An antibody Fv against a Lactobacillaceae aldo/keto reductase

The starting design is an antibody Fv whose heavy and light chains straddle the end of a helix and the following loop on an aldo/keto reductase from Lactobacillaceae. All structures and binding effects here are computed estimates, untested by experiment.

Target: MALEHAEVGNAINKSGIKREDIFLTTKAQTSGYRETKKGIDESLIRAQQDYFDLMIIHWPMSDSLGTYQALEEAYQAGKLRSIGLSNFNHDQVNEIMNNFDTKPVVDQIETSVFKQQKKMHKYLIENNIVHESWSPLGEG

Starting Fv: VH: EVQLVESGGGLVQPGGSLRLSCAASEFTFSKYRMSWVRQAPGKGLEWVSVIKYNGTTKYADSVKGRFTISRDNSKNTLYLQMNSLRAEDTGVYYCAREDLLYFDYWGQGTLVTVSS VL: DIQMTQSPSSLSASVGDRVTITCQASQDIYDAVNWYQQKPGKAPKLLIFDANKLYTGVPSRFSASGSGTDFTFTISSLQPEDIATYYCHQDRHPPWTFGQGTRLEIK

Here is the predicted structure of the unmutated complex.
């Protein structure tokens, strides 16, 4: 994971594509408030980025509330442009939203992420930067 | 079907107070975020306040420090205590249930008139 | 704060006409837009949520589209009972805000 962020950061810098034209998606690699808060900052440093466009909580976990708290604070600080929930049902999303105020991207999240990642993934493969078996960020 | 019935509106002088109630039925009240949304005469909709089922609250800047939202889950009732009322608080106050932050059910509203 | 700007503020149309209302957000809100109908003297009623999803029981002549900052609400064939004011609403982050409304009348 840490190595994958550094490889993505290097590839973006080498690509010549403006950062604002790249939609960078990652998964929360931790659970709970403290671990996720620290993990977001470490991931940004390794990716050499000021922000991710989307960070996804890929599955409901034992401390999804703590994880979402860290993501919402990061969103408010400008470190994330959006928060995603994947594999959450309606009641699970409502349980999250009962405690928080920043609406996640939920519907079509895998389709949207897949489209955007496909374009970047194709570029990276065509330029021999990554192996085509690499799936960056939560094909599911 | 979900029902929300507001009461407690009326005529009050500036600086006065009113307490609004919203009786909820036909759903598990304690599991939902509940909001007040108001509408001045001939004007649009303005979100006023929300209470989450864990009891935490948020307010529009225009009402902070003057209004207090609360709920009694044992009575399926939402409240809005309005203090230091101003003429610009005049309007119809709607109780609204939230589902994923949008307002899926609304009461019929109760009129608050703040007039000197 | 996210400002929601509706256009037009009012319009008149004939029964059977296609009606289009637009809503523009002051910043990117992805799909966090909802549309409400408020008939005269009545409470608002949810028609569409998450930019384009039709709420249960809402007639199929109502639809919406858009993402990001530009959103469109459409009535495909206007009916007499559609006389109302229509509001867009963003729920991306607080304060949750509404457009100023579009008053729709039948000619």
């Amino acid at each position: 994971m840490a190595l994958e962020h550094a490889e993505v950061g290097n590839a973006i810098n080498k690509s010549g594509i403006k950062r604002e034209d790249i939609f960078l998606t990652t998964k929360a690699q931790t659970s709970g408030y403290r671990e996720t808060k620290k993990g977001i900052d470490e991931s940004l440093i390794r990716a050499q980025q000021d922000y991710f466009d989307l960070m996804i909580i890929h599955w409901p976990m034992s401390d999804s509330l703590g994880t979402y708290q860290a993501l919402e604070e990061a969103y408010q600080a400008g470190k994330l442009r959006s928060i995603g929930l994947s594999n959450f049902n309606h009641d699970q999303v409502n349980e999250i939203m009962n405690n928080f105020d920043t609406k996640p991207v939920v519907d079509q999240i895998e389709t949207s992420v897949f489209k955007q990642q496909k374009k970047m993934h194709k570029y990276l493969i065509e330029n021999n930067i990554v192996h085509e078996s690499w799936s960056p960020l939560g094909e599911g | 079907e979900v029902q929300l019935v507001e009461s407690g509106g009326g005529l009050v002088q500036p600086g006065g107070s009113l307490r609004l109630s919203c009786a909820a039925s036909e759903f598990t009240f304690s599991k939902y975020r509940m909001s007040w949304v108001r509408q001045a005469p001939g004007k649009g909709l303005e979100w006023v306040s929300v209470i989450k089922y864990n009891g935490t609250t948020k307010y529009a800047d225009s009402v902070k420090g003057r209004f207090t939202i609360s709920r009694d889950n044992s009575k399926n009732t939402l409240y809005l205590q309005m203090n230091s009322l101003r003429a610009e608080d005049t309007g119809v106050y709607y109780c609204a249930r939230e589902d994923l932050l949008y307002f899926d059910y609304w009461g019929q509203g109760t009129l608050v008139t703040v007039s000197s | 704060d996210i400002q929601m700007t509706q256009s037009p503020s009012s319009l008149s149309a004939s029964v059977g006409d296609r009606v289009t209302i637009t809503c523009q957000a002051s910043q990117d809100i992805y799909d966090a837009v909802n549309w409400y109908q408020q008939k005269p003297g009545k409470a608002p009623k949810l028609l569409i949520f998450d930019a384009n999803k039709l709420y249960t029981g809402v007639p199929s002549r109502f639809s919406a589209s858009g993402s990001g900052t530009d959103f469109t609400f459409t009535i495909s064939s206007l009916q007499p009972e559609d006389i109302a004011t229509y509001y867009c609403h963003q729920d991306r982050h607080p304060p949750w805000t509404f457009g100023q409304g579009t008053r729709l009348e039948i000619k």

Binder residues carry H: or L: for the heavy or light chain, each numbered sequentially, and target residues have no prefix. The heavy chain meets the helical residues N94, M97, N98 and N99. In the target's loop, D101 forms salt bridges with H:R33, H:K52 and H:K58, while K103 pairs with L:D50 and L:D91.

The first mutant is H:Y53L/H:K58R/H:L100K. H:Y53 lies against N98, H:K58 pairs with D101, and H:L100 rests on H90, V93 and N94. In the computational screen, the set is predicted to strengthen binding, and it becomes the running best. H:L53 still touches N98 and H:R58 keeps the salt bridge, while H:K100 reaches M97 and makes a backbone hydrogen bond to N98. Other bonds to N94 and M97 disappear, so the contacts do not clearly explain the gain.

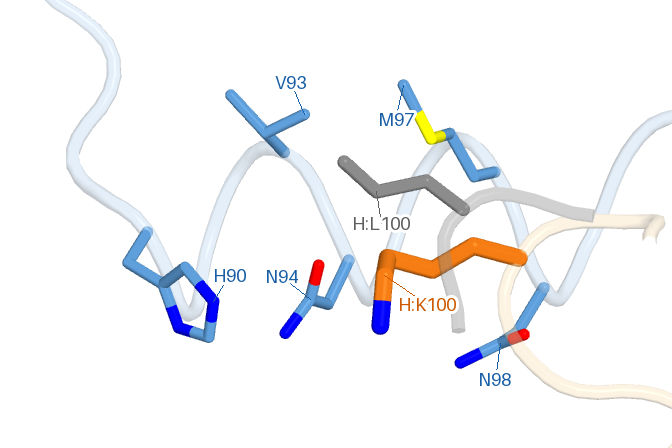
H:L100K beside H90, V93, N94, M97 and N98, with the old side chain gray, the new one orange and target residues blue. These views use one predicted model apiece and draw its polar contacts as dashes; only those that persist from model to model count as bonds in the text.

H:R58H/H:K100H/L:D91W replaces the salt bridges from H:R58 to D101 and from L:D91 to K103, along with the lysine on N94 and M97. This mutant is dropped, with far weaker predicted binding. It has no reliable pose. Histidine is mostly neutral and tryptophan uncharged, so lost charge pairing is a plausible cause.

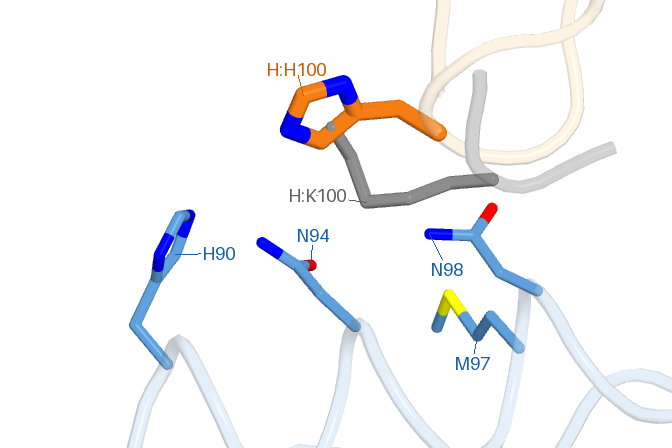
H:K100H overlaid on the earlier pose, with H90, N94, M97 and N98.

H:K100H/H:L101G/L:D91W changes the same lysine and aspartate, plus the CDR-H3 leucine lying against K103. Against the target, it is predicted to perform far worse than the running best. Again the model cannot place the Fv with confidence. Although H:R58 is intact, K103 would lose both an acidic partner and a nonpolar neighbor.

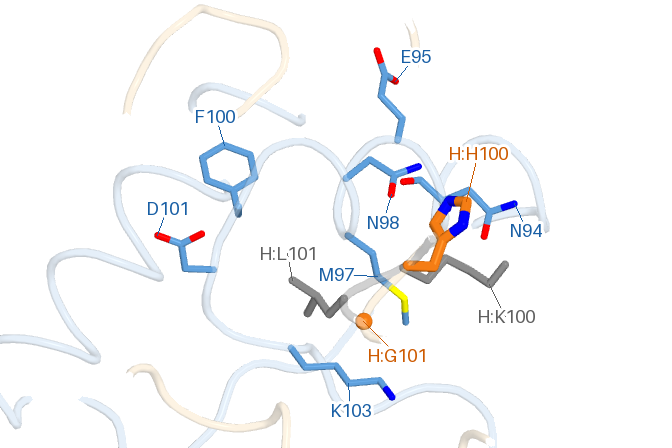
H:K100H/H:L101G overlaid on the earlier pose, around N94, M97, N98, D101 and K103.

In L:Y30Q/L:D91P/L:R92I, the original residues touch V105, pair with K103, and hydrogen-bond to the backbone of R81 and K103, respectively. The model suggests that these mutations severely hinder recognition. No dependable complex emerges. Proline removes the charge and may also distort CDR-L3.

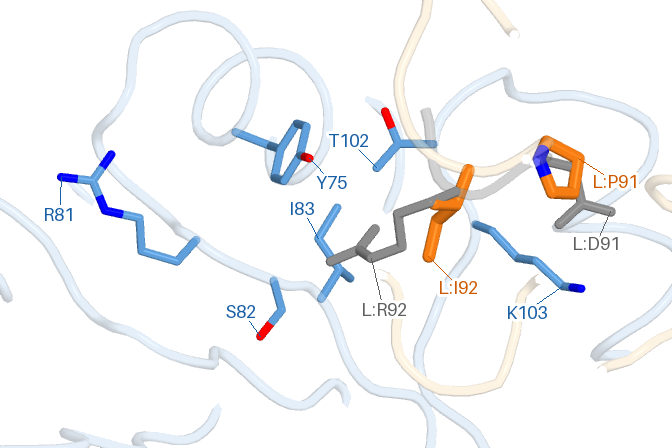
L:D91P/L:R92I overlaid on the earlier pose, near Y75, R81, S82 and K103.

H:R58E/H:L101Q alters the arginine paired with D101 and the leucine against K103. Its predicted standing is far below the running best. Its placement is uncertain, but a glutamate could repel D101, and glutamine is a polar substitute for a greasy contact.

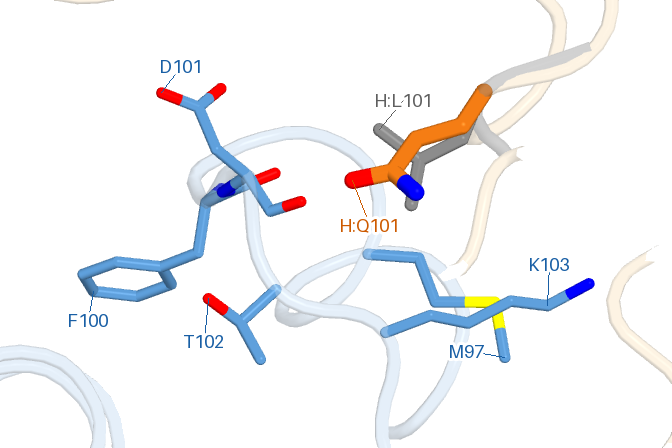
H:L101Q overlaid on the earlier pose, with M97, F100, D101, T102 and K103.

H:K52H/H:L53A/L:A32D changes a lysine paired with D101, a leucine on N98 and an alanine that only grazes K103. The screen predicts stronger binding, and this becomes the running best. H:H52 sits against N99, F100 and D101, hydrogen-bonding to the last. H:A53 bonds backbone to backbone with N98, and L:D32 forms a salt bridge with K103. H:K31, H:R33 and H:N54 gain backbone bonds to N98 or N99, though a few contacts elsewhere lapse. A closer fit at the helix end and the added charge pair may both contribute.

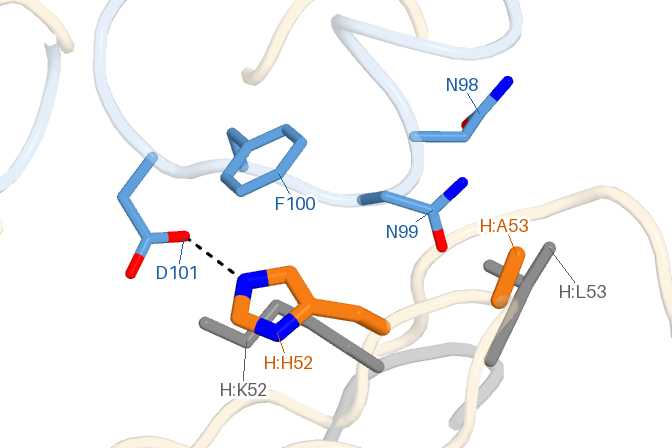
H:K52H/H:L53A with N98, N99, F100 and D101.

H:D99E/L:Y30R concerns the rim, where H:D99 has no lasting contact and L:Y30 brushes R81. The mutant is kept as the running best, with better predicted binding. H:E99 just reaches N94, and L:R30 skims R81, S82 and V105. Some packing on D101 and a hydrogen bond to Y75 are lost, leaving the improvement without an evident structural cause.

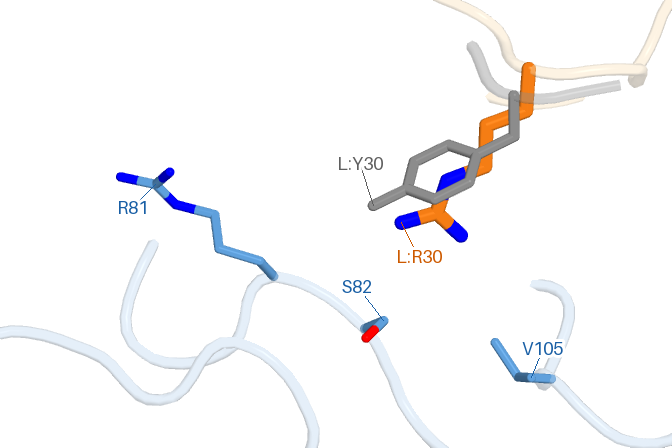
L:Y30R with R81, S82 and V105.

H:R33Y/H:A53Q/H:T56K replaces an arginine that pairs with D101 and bonds to the backbone of M97 and F100, the alanine on N98, and a threonine grazing N99. It is expected to perform far worse than the running best. The model settles on no trustworthy pose. Losing H:R33 is a likely factor, since tyrosine cannot supply its charge or its spread of hydrogen bond donors.

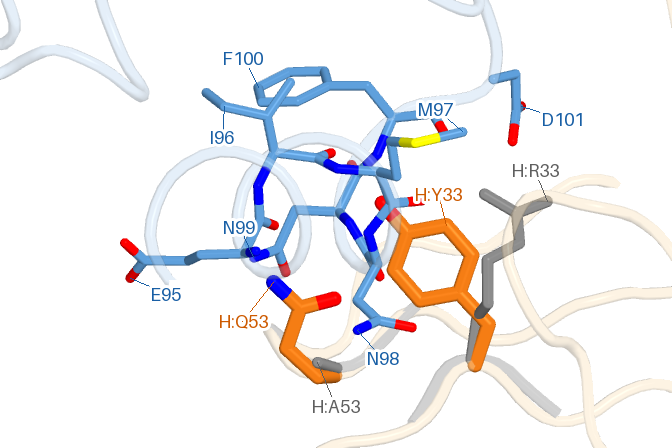
H:R33Y/H:A53Q overlaid on the earlier pose, along the target from E95 to D101.

In H:Y32S/H:H52K/H:N54S, the tyrosine lightly touches N98, the histidine sits on N99 and F100 and bonds to D101, and the asparagine bonds to N99. The model suggests that the set hinders recognition. H:S32 still brushes N98. H:K52 regains the D101 salt bridge but leaves F100, H:S54 retains only a backbone bond, and H:R33 loses bonds to M97 and N98. The restored charge apparently fails to offset a looser hold on the helix.

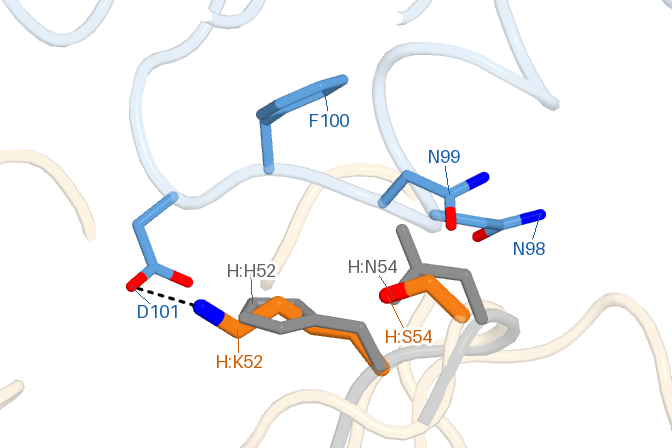
H:H52K/H:N54S with N98, N99, F100 and D101.

H:H52K/H:R58K/L:R30I changes that histidine again, with the H:R58 salt bridge to D101 and the light touch of L:R30 on R81, S82 and V105. It falls below the running best in predicted binding. H:K52 pairs with D101, H:K58 only rests against it, and L:I30 grazes V105. The Y75 bond returns, but H:R33 again loses bonds to M97 and N98, and H:N54 loses one to N99. The recurrence suggests that histidine suits this network better than lysine.

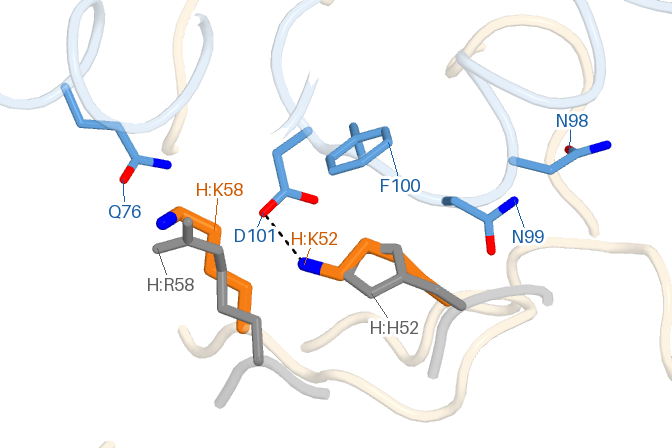
H:H52K/H:R58K with Q76, N98, N99, F100 and D101.

L:R30G/L:W96R removes the same rim arginine and the tryptophan lying against D101. The screen predicts weaker binding. Neither replacement keeps a stable contact, and small gains elsewhere do not compensate. Arginine makes no salt bridge here, which suggests that this position serves D101 better as an aromatic wall than as another positive charge.

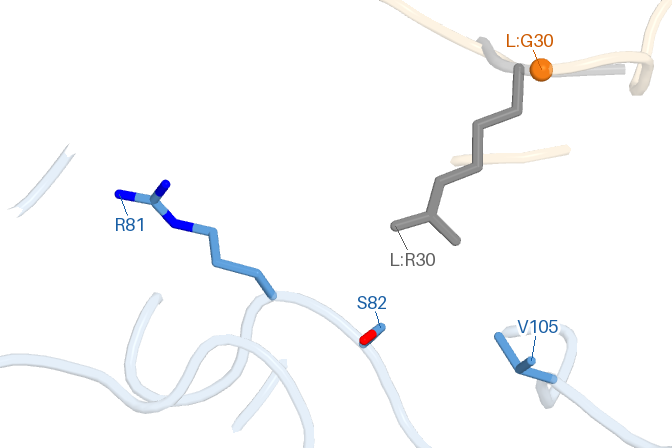
L:R30G with R81, S82 and V105.

H:N54L/L:V33L/L:H93F changes the asparagine bonded to N99, a valine away from the target, and a histidine grazing Y75. This mutant is retained as the running best, with stronger predicted binding. H:L54 gives up the side-chain hydrogen bond but keeps its backbone bond and packing on N99, and H:H52 and H:A53 gain bonds to that residue. L:L33 still makes no contact and L:F93 only brushes Y75. Better seating of CDR-H2 may be responsible, though no mutation is tested alone.

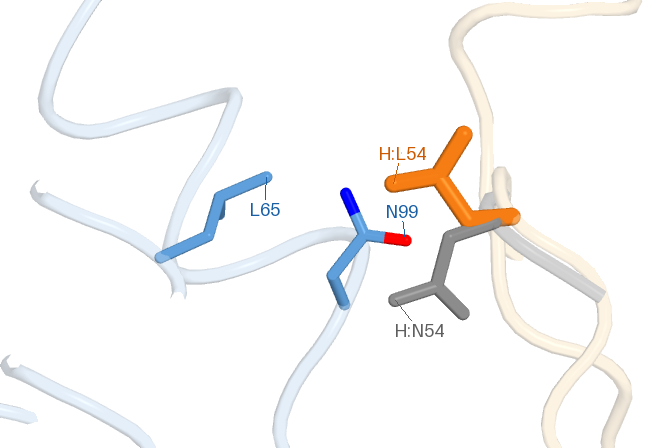
H:N54L with L65 and N99.

H:Y32N/H:E98L/L:D91W replaces two residues at the fringe of N98 and the aspartate paired with K103. It is predicted to perform far worse than the running best, and gives no reliable pose. L:D32 is now available to K103, yet this does not rescue the mutant. The pattern points to a need for L:D91, although the heavy-chain changes could also unsettle their loops.

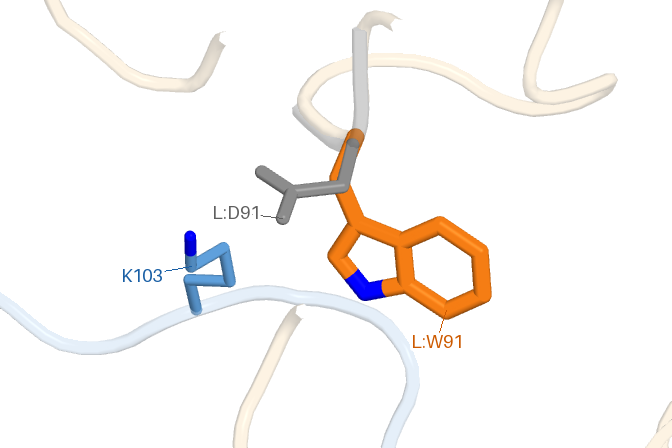
L:D91W overlaid on the earlier pose, beside K103.

In H:H52N/H:L54S/L:D32E, the histidine spans N99, F100 and D101, the leucine covers N99, and the aspartate pairs with K103. The model suggests that recognition suffers greatly. H:N52 holds N99 but loses F100 and D101, H:S54 trades packing for a hydrogen bond, and L:E32 scarcely meets K103. Glutamate keeps the charge but not the salt bridge, so side-chain length seems to matter.

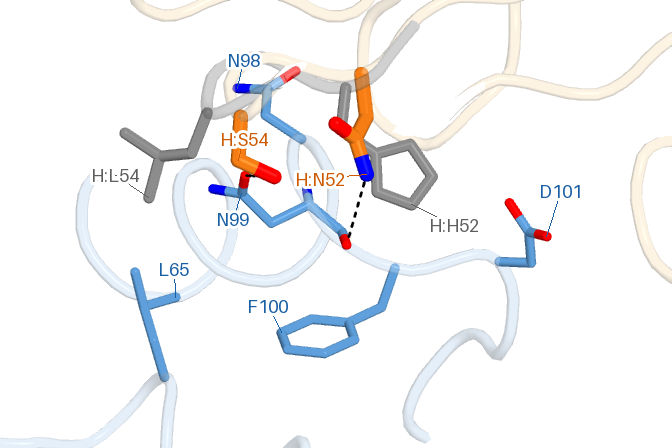
H:H52N/H:L54S with L65, N98, N99, F100 and D101.

H:L54V/H:R58G/L:D32S alters the leucine on N99 and the salt bridges from H:R58 to D101 and L:D32 to K103. Its predicted binding trails the running best by a wide margin. The pose is unresolved, plausibly because both charged target residues lose a partner at once.

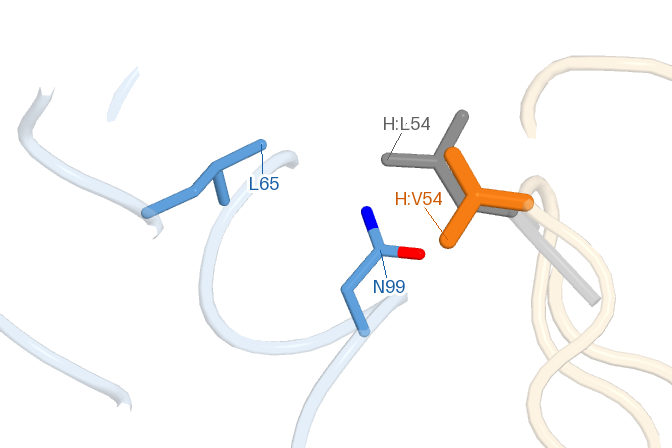
H:L54V overlaid on the earlier pose, with L65 and N99.

H:E99Y/L:D50F/L:W96L replaces residues grazing N94 and K103, and the tryptophan against D101. The screen predicts much weaker binding. H:Y99 gains a hydrogen bond to H90 and L:F50 still brushes K103, but L:L96 loses contact and H:R33 sheds bonds to M97 and N98. A new bond at the rim appears to be poor payment for disturbing the center.

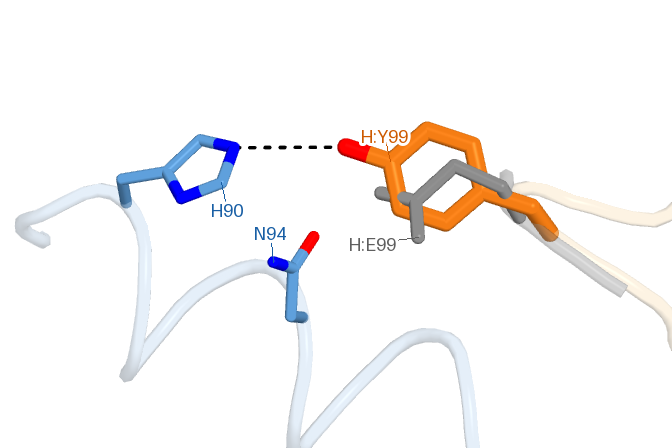
H:E99Y with H90 and N94.

H:A53I/H:L101I/L:R92K changes the alanine bonded through its backbone to N98 and N99, the leucine on D101 and K103, and an arginine skimming Y75 and D101. The mutant is discarded, with far poorer predicted binding. No convincing pose is found, so the cause is unclear. Isoleucine branches next to the backbone and might crowd either site.

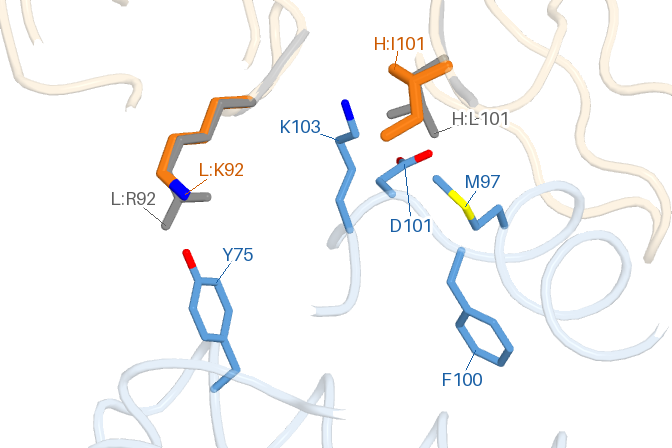
H:L101I/L:R92K overlaid on the earlier pose, with Y75, M97, F100, D101 and K103.

The best design overall carries H:K52H/H:Y53A/H:N54L/H:K58R/H:D99E/H:L100K and L:Y30R/L:A32D/L:V33L/L:H93F. It is predicted to bind far better than the start, with a confidently modeled interface.

Final Fv: VH: EVQLVESGGGLVQPGGSLRLSCAASEFTFSKYRMSWVRQAPGKGLEWVSVIHALGTTRYADSVKGRFTISRDNSKNTLYLQMNSLRAEDTGVYYCAREEKLYFDYWGQGTLVTVSS VL: DIQMTQSPSSLSASVGDRVTITCQASQDIRDDLNWYQQKPGKAPKLLIFDANKLYTGVPSRFSASGSGTDFTFTISSLQPEDIATYYCHQDRFPPWTFGQGTRLEIK

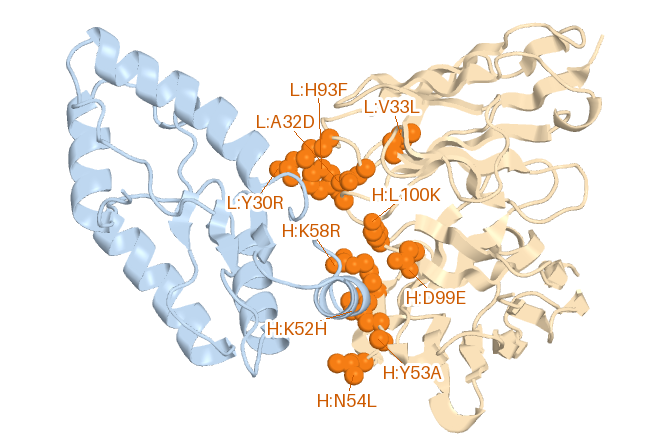
The final complex, with the target pale blue, the binder pale orange and side chains that differ from the start as orange spheres.

The predictions favor a binder that grips the helix end from M97 to F100 and complements the two charges beyond it. At N98 and N99, they favor backbone hydrogen bonds, with alanine at H:53 and leucine at H:54, while H:K100 covers M97. D101 is best served by arginines at H:33 and H:58, histidine at H:52 and tryptophan at L:96. K103 calls for aspartates at L:32 and L:91, with H:L101 alongside.

Since mutations always come in groups, these single-position preferences are inferences. The predictions disfavor removing or reversing the charges that pair with D101 and K103, shrinking L:W96, and giving up central contacts for peripheral ones. Even conservative swaps, such as glutamate at L:32 or isoleucine at H:101, warrant caution, because this site appears to select for shape as well as chemistry.